# Mutations of a nanobody designed against a DUF4258 domain-containing protein

The target is a DUF4258 domain-containing protein from Actinomycetota.

Target sequence: MTADYNFTVAGLRRVLSRDLSPAAVWQVLGSDRRVIRRADPYVLVIGISDTGDYLAVLVQPAGEDDGEDLGWDVVDARPLDEQEREAFNKITGRTP

Starting nanobody (VHH), numbered sequentially rather than by an antibody scheme: EVQLVESGGGLVQAGGSLRLSCVASGINNSSSPMAWYRQPPGNERDWVATIFDEITSYADSVKGRFTVSRDNAKNTLYLQMNSLEPEDTATYYCWDTLFDIWGQGTLVTVSS

Modelled complex:
Amino acid sequence: MTADYNFTVAGLRRVLSRDLSPAAVWQVLGSDRRVIRRADPYVLVIGISDTGDYLAVLVQPAGEDDGEDLGWDVVDARPLDEQEREAFNKITGRTP
Amino acid sequence: EVQLVESGGGLVQAGGSLRLSCVASGINNSSSPMAWYRQPPGNERDWVATIFDEITSYADSVKGRFTVSRDNAKNTLYLQMNSLEPEDTATYYCWDTLFDIWGQGTLVTVSS
């Protein structure tokens, strides 16, 4: 039941430049209340970190090596704004 | 009410250019993941371009000819289409992936 996630170099730089912790990104990616959206060619994962930060995390398949899936690359992440948090809460049934 | 409205479509000769606009209302989409799709006559809706923050990606068939951008002050997503070919004829849609909202589409016809 474990997905393998790794940052691209650029993805880690983007996350850190926004003062986001990589741990919060991992928490969102592992959340049981996450919302997953298609964002061709990417996938968008939206959730809440353990400290209550709402994040949108952009991932892409990392490809394959010898037929083995390499998991997913995290290419960007950013916080949700107020309207986006409200929409997420509606979709997931959370109260503010 | 949250809406996306595309505009800028029309008839253009091959080799010409058009700029499509997608205006969002009821949301601030300044950092929202946005995409352009197109549906050629009698075909499925195909992905064209995506923008997330500063990241852009393009379908191979449009790379080097199309540019996606946004103007946050106007809450507007753009698709600049250059060197248009008859195969680019389609209804073009914008899509806000976070809110899962599509526009109504704008028709682009490229004549030879």

All structures and outcomes are computed predictions, and none is confirmed by experiment.

Trial 1. For the binder carrying G26S/P33I/L98A, predicted association with the target is strongly disfavored relative to the parent sequence, here the starting design. In the parent, the backbone of CDR1 residue G26 hydrogen-bonds to target Q83, P33 rests against target L44, and L98 in CDR3 lies against target I46 and E84. The variant cannot be placed reliably on the target. Shortening L98 plausibly removes useful hydrophobic contact, but the three effects cannot be separated.

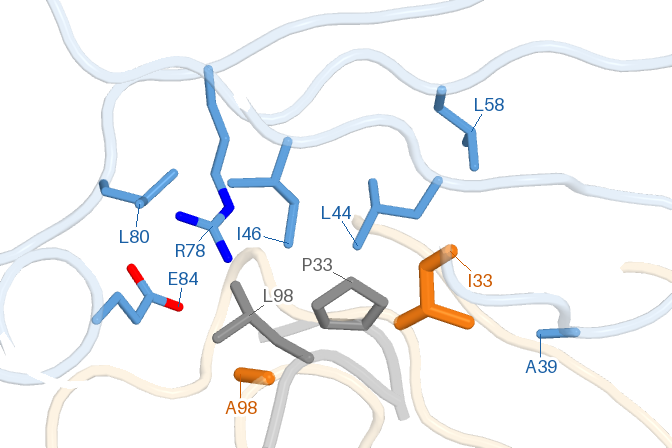
L98A and P33I near target L44, I46 and E84, with old side chains in gray, new ones in orange and target residues in blue. The close-ups each come from a single predicted structure, whose polar contacts are dashed; the discussion ignores those that don't recur across predictions.

Trial 2. S31I/P33D/E54D has a likely neutral binding outlook in the prediction. In CDR1, S31 hydrogen-bonds to target R78, whereas I31 makes no lasting contact. D33 gives up the proline's contact with target L44 and forms a salt bridge with R78, which may compensate. Position 54 in CDR2 stays at the fringe, near target R14. The parent sequence is kept.

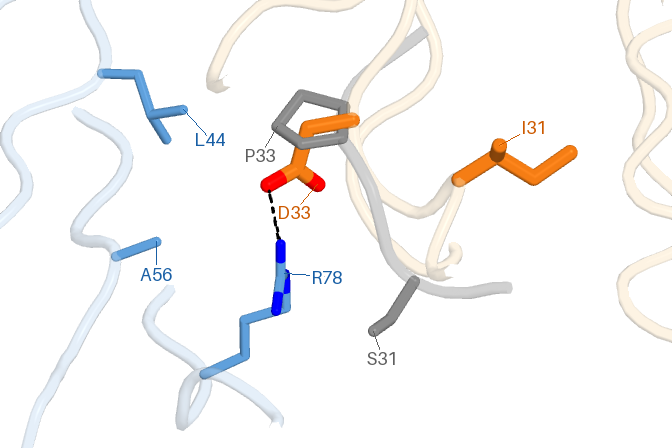
P33D and S31I with target L44, A56 and R78.

Trial 3. The predicted verdict on N28R/E54R/S57N is essentially unchanged binding, and the parent sequence stays. Binder residue 28 bonds to target Q83 through its backbone, which arginine does equally well. R54 loses only a marginal contact with target R14. In CDR2, N57 reproduces the serine's contacts with target P41 and Y42, including the hydrogen bond to Y42, so another compact polar residue appears to fit here.

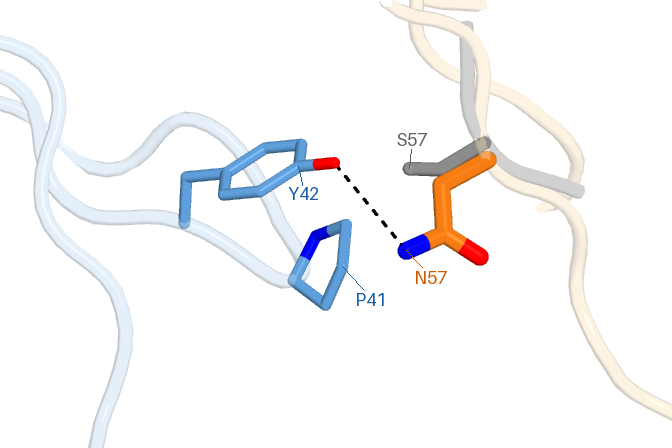
S57N with target P41 and Y42.

Trial 4. With S31I/P33D/L98F on the binder, predicted binding is up against the parent sequence. I31 again lets go of target R78 while D33 forms the salt bridge. F98 keeps the leucine's contacts with target I46 and E84, reaches L80 as well, and makes the backbone hydrogen bond to target R37 formerly made by binder T97. Binder N29, S32 and D100 gain contacts with target D81, R78 and R37, respectively. An aromatic ring plausibly fills the hydrophobic patch better, and the CDR1 pair was neutral alongside E54D, but L98F is not tested alone. All three mutations are carried forward as the new parent sequence.

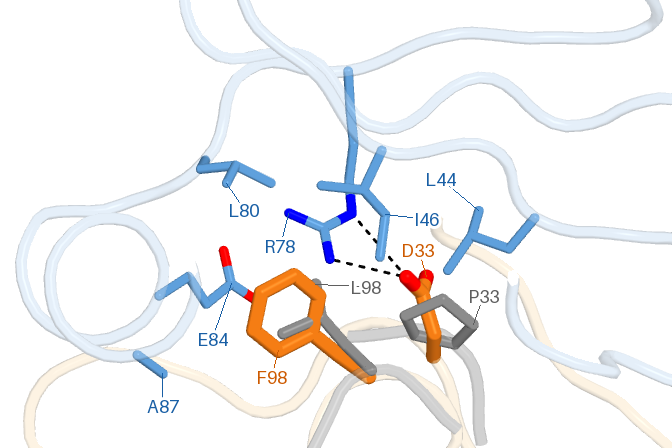
L98F and P33D with target I46, R78, L80 and E84.

Trial 5. For the binder carrying S57W, modelled association is much less favorable than for the parent sequence, which is retained. S57 sits against target P41 and hydrogen-bonds to Y42. The tryptophan loses that bond and instead lies against target Y42, L58 and V75. Meanwhile, binder Y37, W47 and T50 all lose their hydrogen bonds to target D40. The bulky ring appears to shift the binder on the D40–Y42 loop, at a cost the new hydrophobic contacts do not repay.

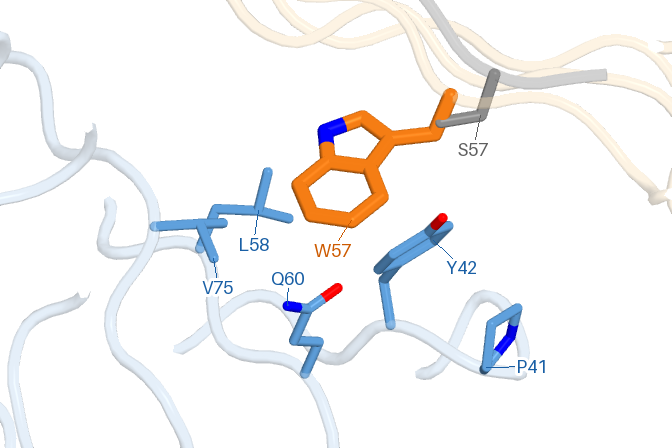
S57W with target P41, Y42, L58 and V75.

Trial 6. The computed binding outlook for S32V is likely neutral. S32 in CDR1 touches target R78, and the valine has no persistent partner. This contact seems dispensable, perhaps because binder D33 already engages the same arginine. The mutation is not adopted.

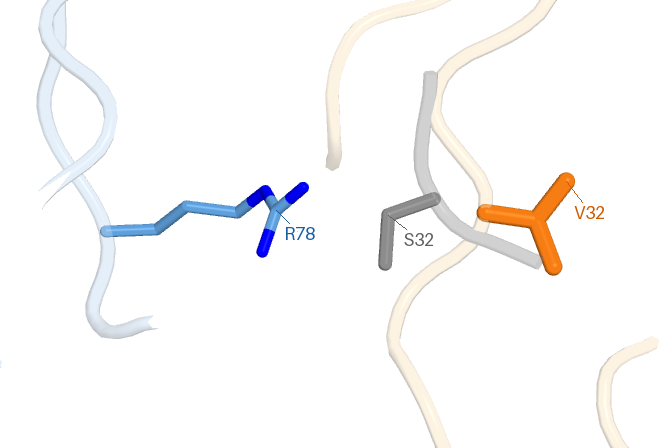
S32V with target R78.

Trial 7. The verdict on N29Q/S32N/D53S is little change in predicted binding, leaving the parent sequence in place. Q29 still touches target D81 but lacks the asparagine's hydrogen bond, while N32 stays against target R78 and adds a hydrogen bond to E84. In CDR2, D53 forms a salt bridge with target R18 but also sits near the like charge of target D76. Serine removes both the attraction and the repulsion, which may roughly cancel.

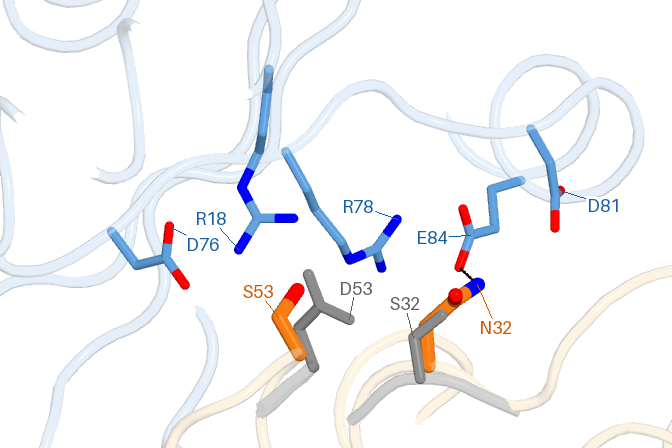
D53S and S32N with target R18, D76, R78 and E84.

Trial 8. With N29L on the binder, predicted binding is down from the parent sequence, which is kept. N29 hydrogen-bonds to D81 in a target loop, whereas leucine finds no stable contact. Binder I31 now touches D81, but the N28 backbone bond to target Q83 and the S32 contact with target R78 are lost. Since glutamine was tolerated in trial 7 without the hydrogen bond, the likelier problem is a hydrophobic side chain unsettling CDR1 beside a charged surface.

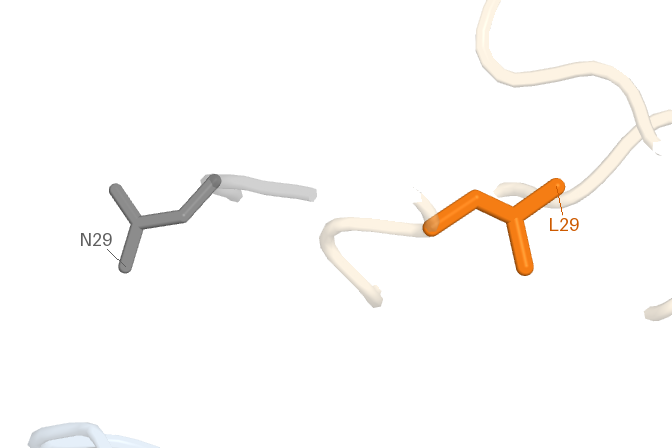
N29L, with the old binder laid onto the new pose and no target residue close enough to be drawn.

Trial 9. For the binder carrying S32T/I55L/S57I, predicted association is disfavored relative to the parent sequence. T32 hydrogen-bonds to target R78. In CDR2, however, I55 spans target R14, Y42 and D76, while L55 reaches only R14. I57 touches target Y42 but cannot hydrogen-bond to it, and framework residues Y37 and W47 lose their bonds to target D40. The resemblance to S57W suggests a disturbed fit on that loop, although no single mutation can be blamed. None is kept.

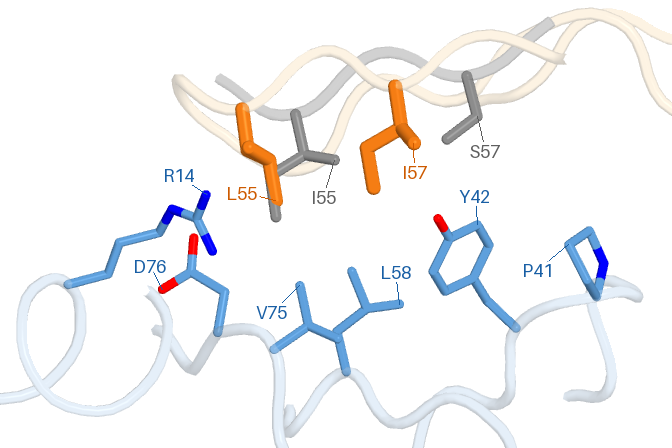
I55L and S57I with target R14, P41, Y42 and D76.

Trial 10. D33S/T50D/S57T has a likely negative outlook for modelled binding. S33 replaces the salt bridge to target R78 with a hydrogen bond, and T57 preserves the bond to target Y42. T50 in CDR2 hydrogen-bonds to the backbone of target D40, whereas D50 only skims that loop, and binder Y37 also loses its bond to D40. A carboxylate beside an acidic target residue is a plausible cause, though it is not isolated here. The parent sequence stands.

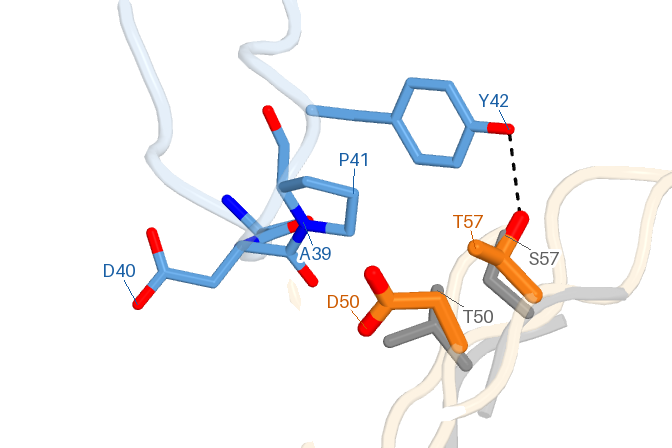
T50D and S57T with target A39, D40, P41 and Y42.

Trial 11. The computed verdict on F98D is sharply reduced binding, and the parent sequence is retained. F98 lies against target I46, L80 and E84, and with aspartate there the prediction yields no dependable complex. This single mutation shows how sensitive the position is. The likely reason is that a short, charged side chain cannot cover the hydrophobic patch and would be repelled by target E84.

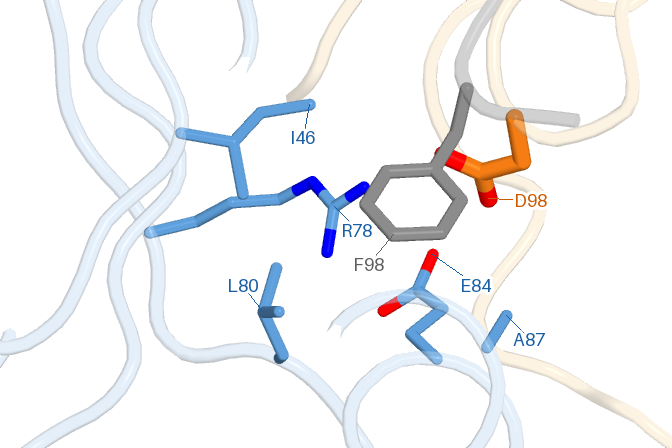
F98D, laid onto the earlier design's pose, with target I46, L80 and E84.

Trial 12. With D33N on the binder, predicted binding is flat against the parent sequence. The amide hydrogen-bonds to target R78 in place of the salt bridge, and binder Y37 gains a hydrogen bond to target R38. A neutral polar partner therefore seems to serve R78 about as well as a charged one. D33 is retained.

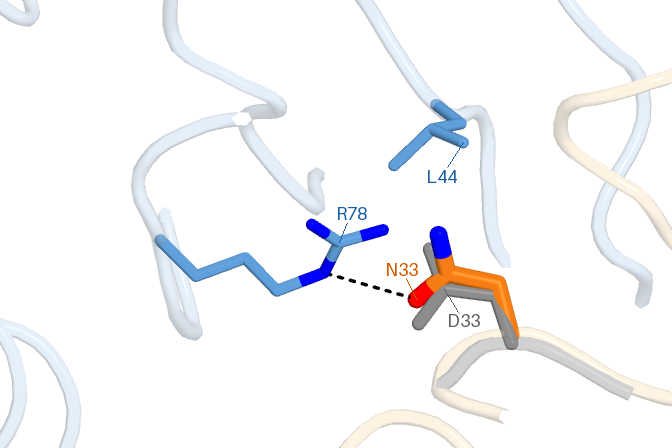
D33N with target L44 and R78.

Trial 13. For the binder carrying N29K/D33K/T97Q, predicted association falls far below that of the parent sequence, which stays. The mutations replace the partners of target D81, R78 and A39, respectively, and no reliable binding arrangement emerges. K33 would bring a positive charge toward R78, and Q97 would lengthen a CDR3 side chain that sits against A39. Either could be harmful, but their effects cannot be separated from each other or from N29K.

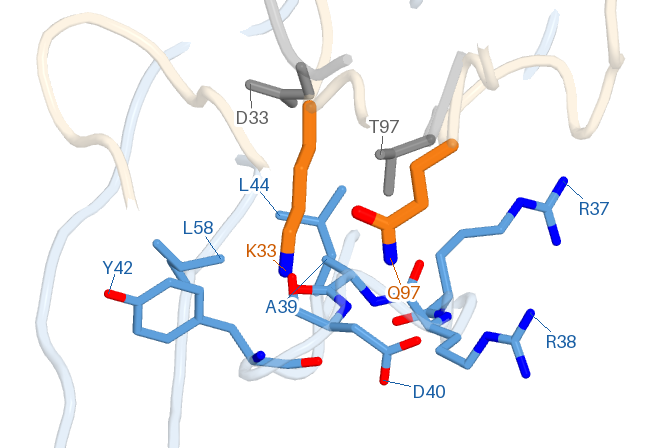
T97Q and D33K, laid onto the earlier design's pose, with target R37, A39 and L44.

Trial 14. The modelled binding outlook for I27L is likely neutral. Both isomers only brush target Q83 from CDR1, so there is probably little to gain or lose in this exchange. The parent sequence is unchanged.

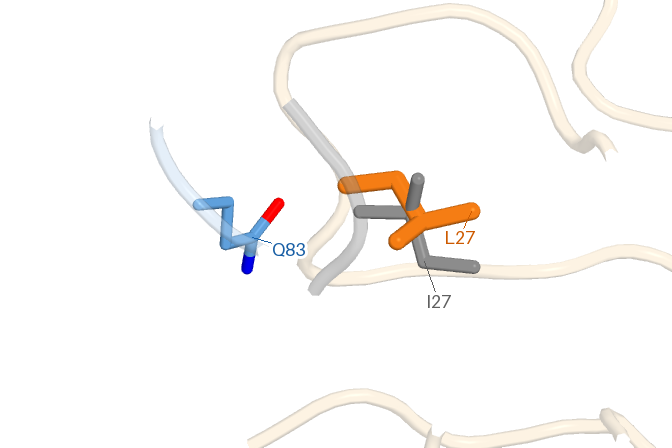
I27L with target Q83.

Trial 15. The predicted verdict on N29S is unchanged binding. Like asparagine, serine touches target D81 and hydrogen-bonds to it. Set beside N29L, this supports a preference for a neutral polar side chain at binder position 29. N29 remains in the parent sequence.

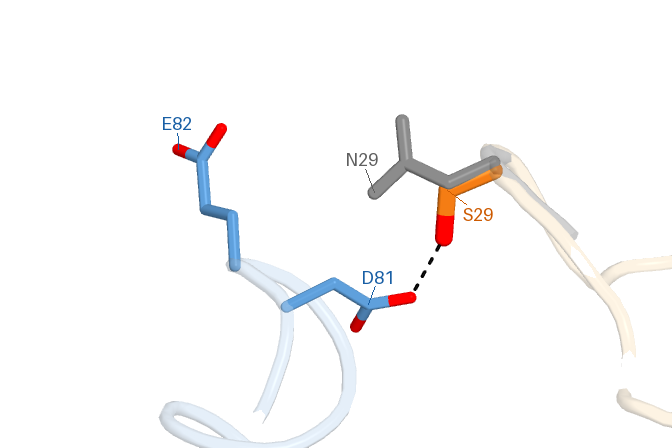
N29S with target D81 and E82.

Trial 16. With F52E/D53P/S57R on the binder, predicted binding is far down from the parent sequence, and none of the mutations is kept. In the parent, F52 covers target L44, L58, D76 and R78, D53 pairs with target R18, and S57 bonds to target Y42. The variant has no well-defined position on the target. Glutamate would put charge on a partly hydrophobic strand surface, proline could distort CDR2, and arginine may crowd the loop, so the cause is unresolved.

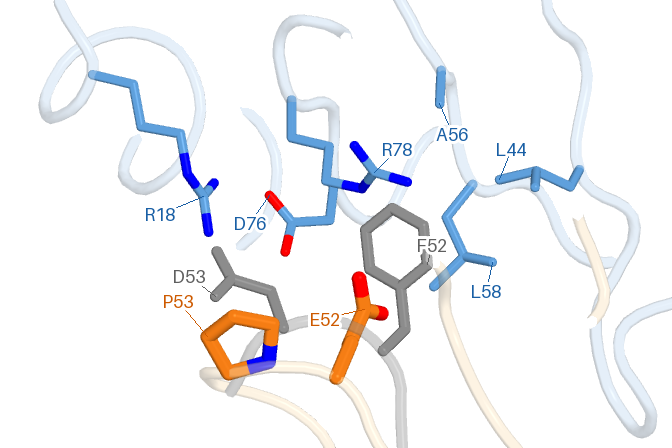
F52E and D53P, laid onto the earlier design's pose, with target R18, L44, L58 and D76.

Trial 17. For the binder carrying T50R/I55L/F98W, computed association is disfavored relative to the parent sequence. R50 keeps the hydrogen bond to the backbone of target D40 and adds one to that of A39. L55 retains only target Y42, losing R14 and D76. W98 spreads across target V35, I46, E84, A87, F88 and I91, but gives up L80 and the backbone bond to R37, and binder D100 also leaves R37. Broader contact does not bring a better outcome, and the contacts do not single out a cause. The parent sequence is kept.

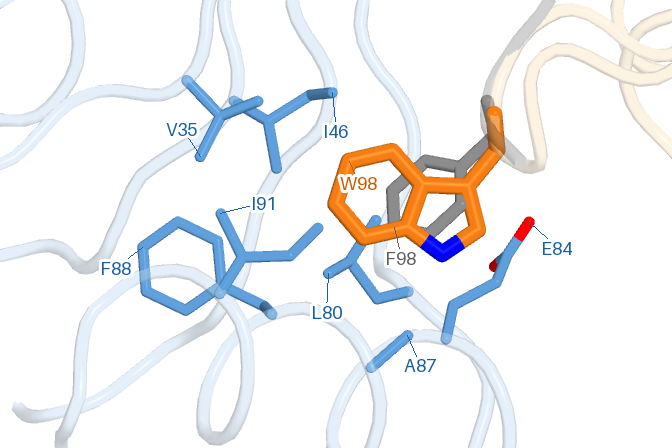
F98W with target V35, I46, L80, E84, F88 and I91.

Trial 18. T97V has a likely positive binding outlook in the prediction. T97 touches target A39, while valine, similar in shape but with a methyl in place of the hydroxyl, also lies against target R37 and makes a backbone hydrogen bond to it. Binder W95 and F52 gain contact with A39, and F52 shifts from target D76 toward Y42. The Y37 bond to target D40 and the S32 contact with target R78 are lost. A nonpolar side chain probably seats CDR3 more snugly along the R37–A39 strand. T97V is carried forward into the parent sequence.

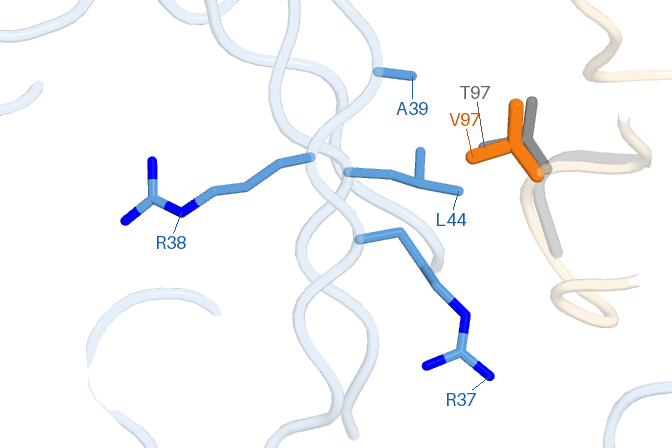
T97V with target R37, R38, A39 and L44.

Trial 19. The verdict on N28S/S32D/F98W is greatly reduced predicted binding, so the parent sequence stands. S28 keeps the backbone bond to target Q83 but loses the asparagine's additional contact, and position 32 remains marginal beside target R78. W98 touches target L44, L80 and E84 but leaves I46. Binder residues 97 and 98 both lose their backbone bonds to target R37, and binder F99 loses target A87. As in trial 17, tryptophan may be too large to keep CDR3 aligned on the strand, although it is never tested alone.

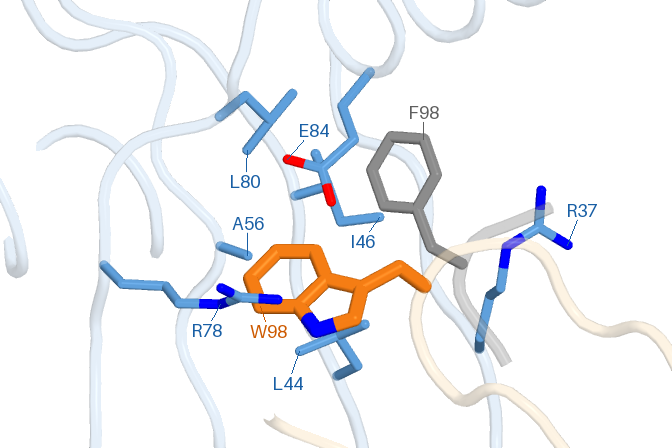
F98W with target R37, L44, I46, L80 and E84.

The best design overall comes from trial 18 and carries S31I/P33D/T97V/L98F. It is predicted to bind far better than the starting design, with moderate confidence in the modelled interface.

Final sequence: EVQLVESGGGLVQAGGSLRLSCVASGINNSISDMAWYRQPPGNERDWVATIFDEITSYADSVKGRFTVSRDNAKNTLYLQMNSLEPEDTATYYCWDVFFDIWGQGTLVTVSS

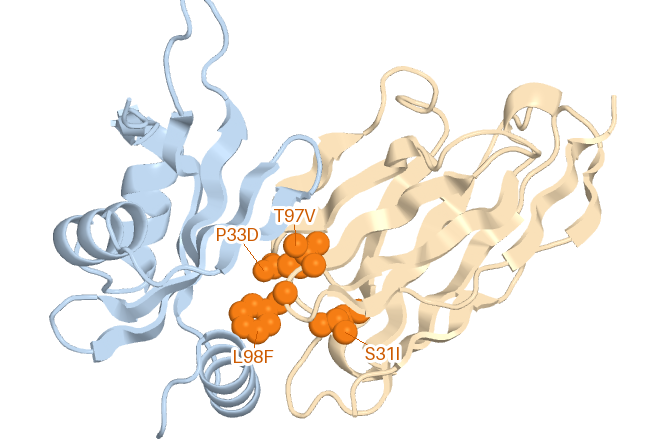
The whole final complex, with the target in pale blue, the binder in pale orange and the side chains that differ from the start as orange spheres.

For this target, the predictions favor a hydrophobic CDR3 whose backbone hydrogen-bonds to target R37. Valine suits binder position 97, beside target A39, and phenylalanine suits position 98, over target I46, L80 and E84. Binder W95 and F99 flank them, against target R38 and the Q83–A87 helix surface. Aspartate at 98 should be avoided, and alanine and tryptophan there appear only in poorer combinations.

At the target's D40–Y42 loop, the favored arrangement keeps binder W47 and T50 bonded to the D40 backbone, with a compact polar residue such as serine or asparagine at 57 bonded to Y42. Tryptophan at 57 is strongly disfavored, and aspartate at 50 is suspect. Binder F52, over target L44 and L58, and I55, against target R14 and Y42, are best retained, although neither is tested alone.

In CDR1, the predictions favor asparagine or serine rather than leucine at 29, facing target D81, and aspartate or asparagine at 33, facing target R78, where lysine is a likely liability. Binder positions 27, 31, 32 and 54 contribute little direct contact and appear more tolerant of change.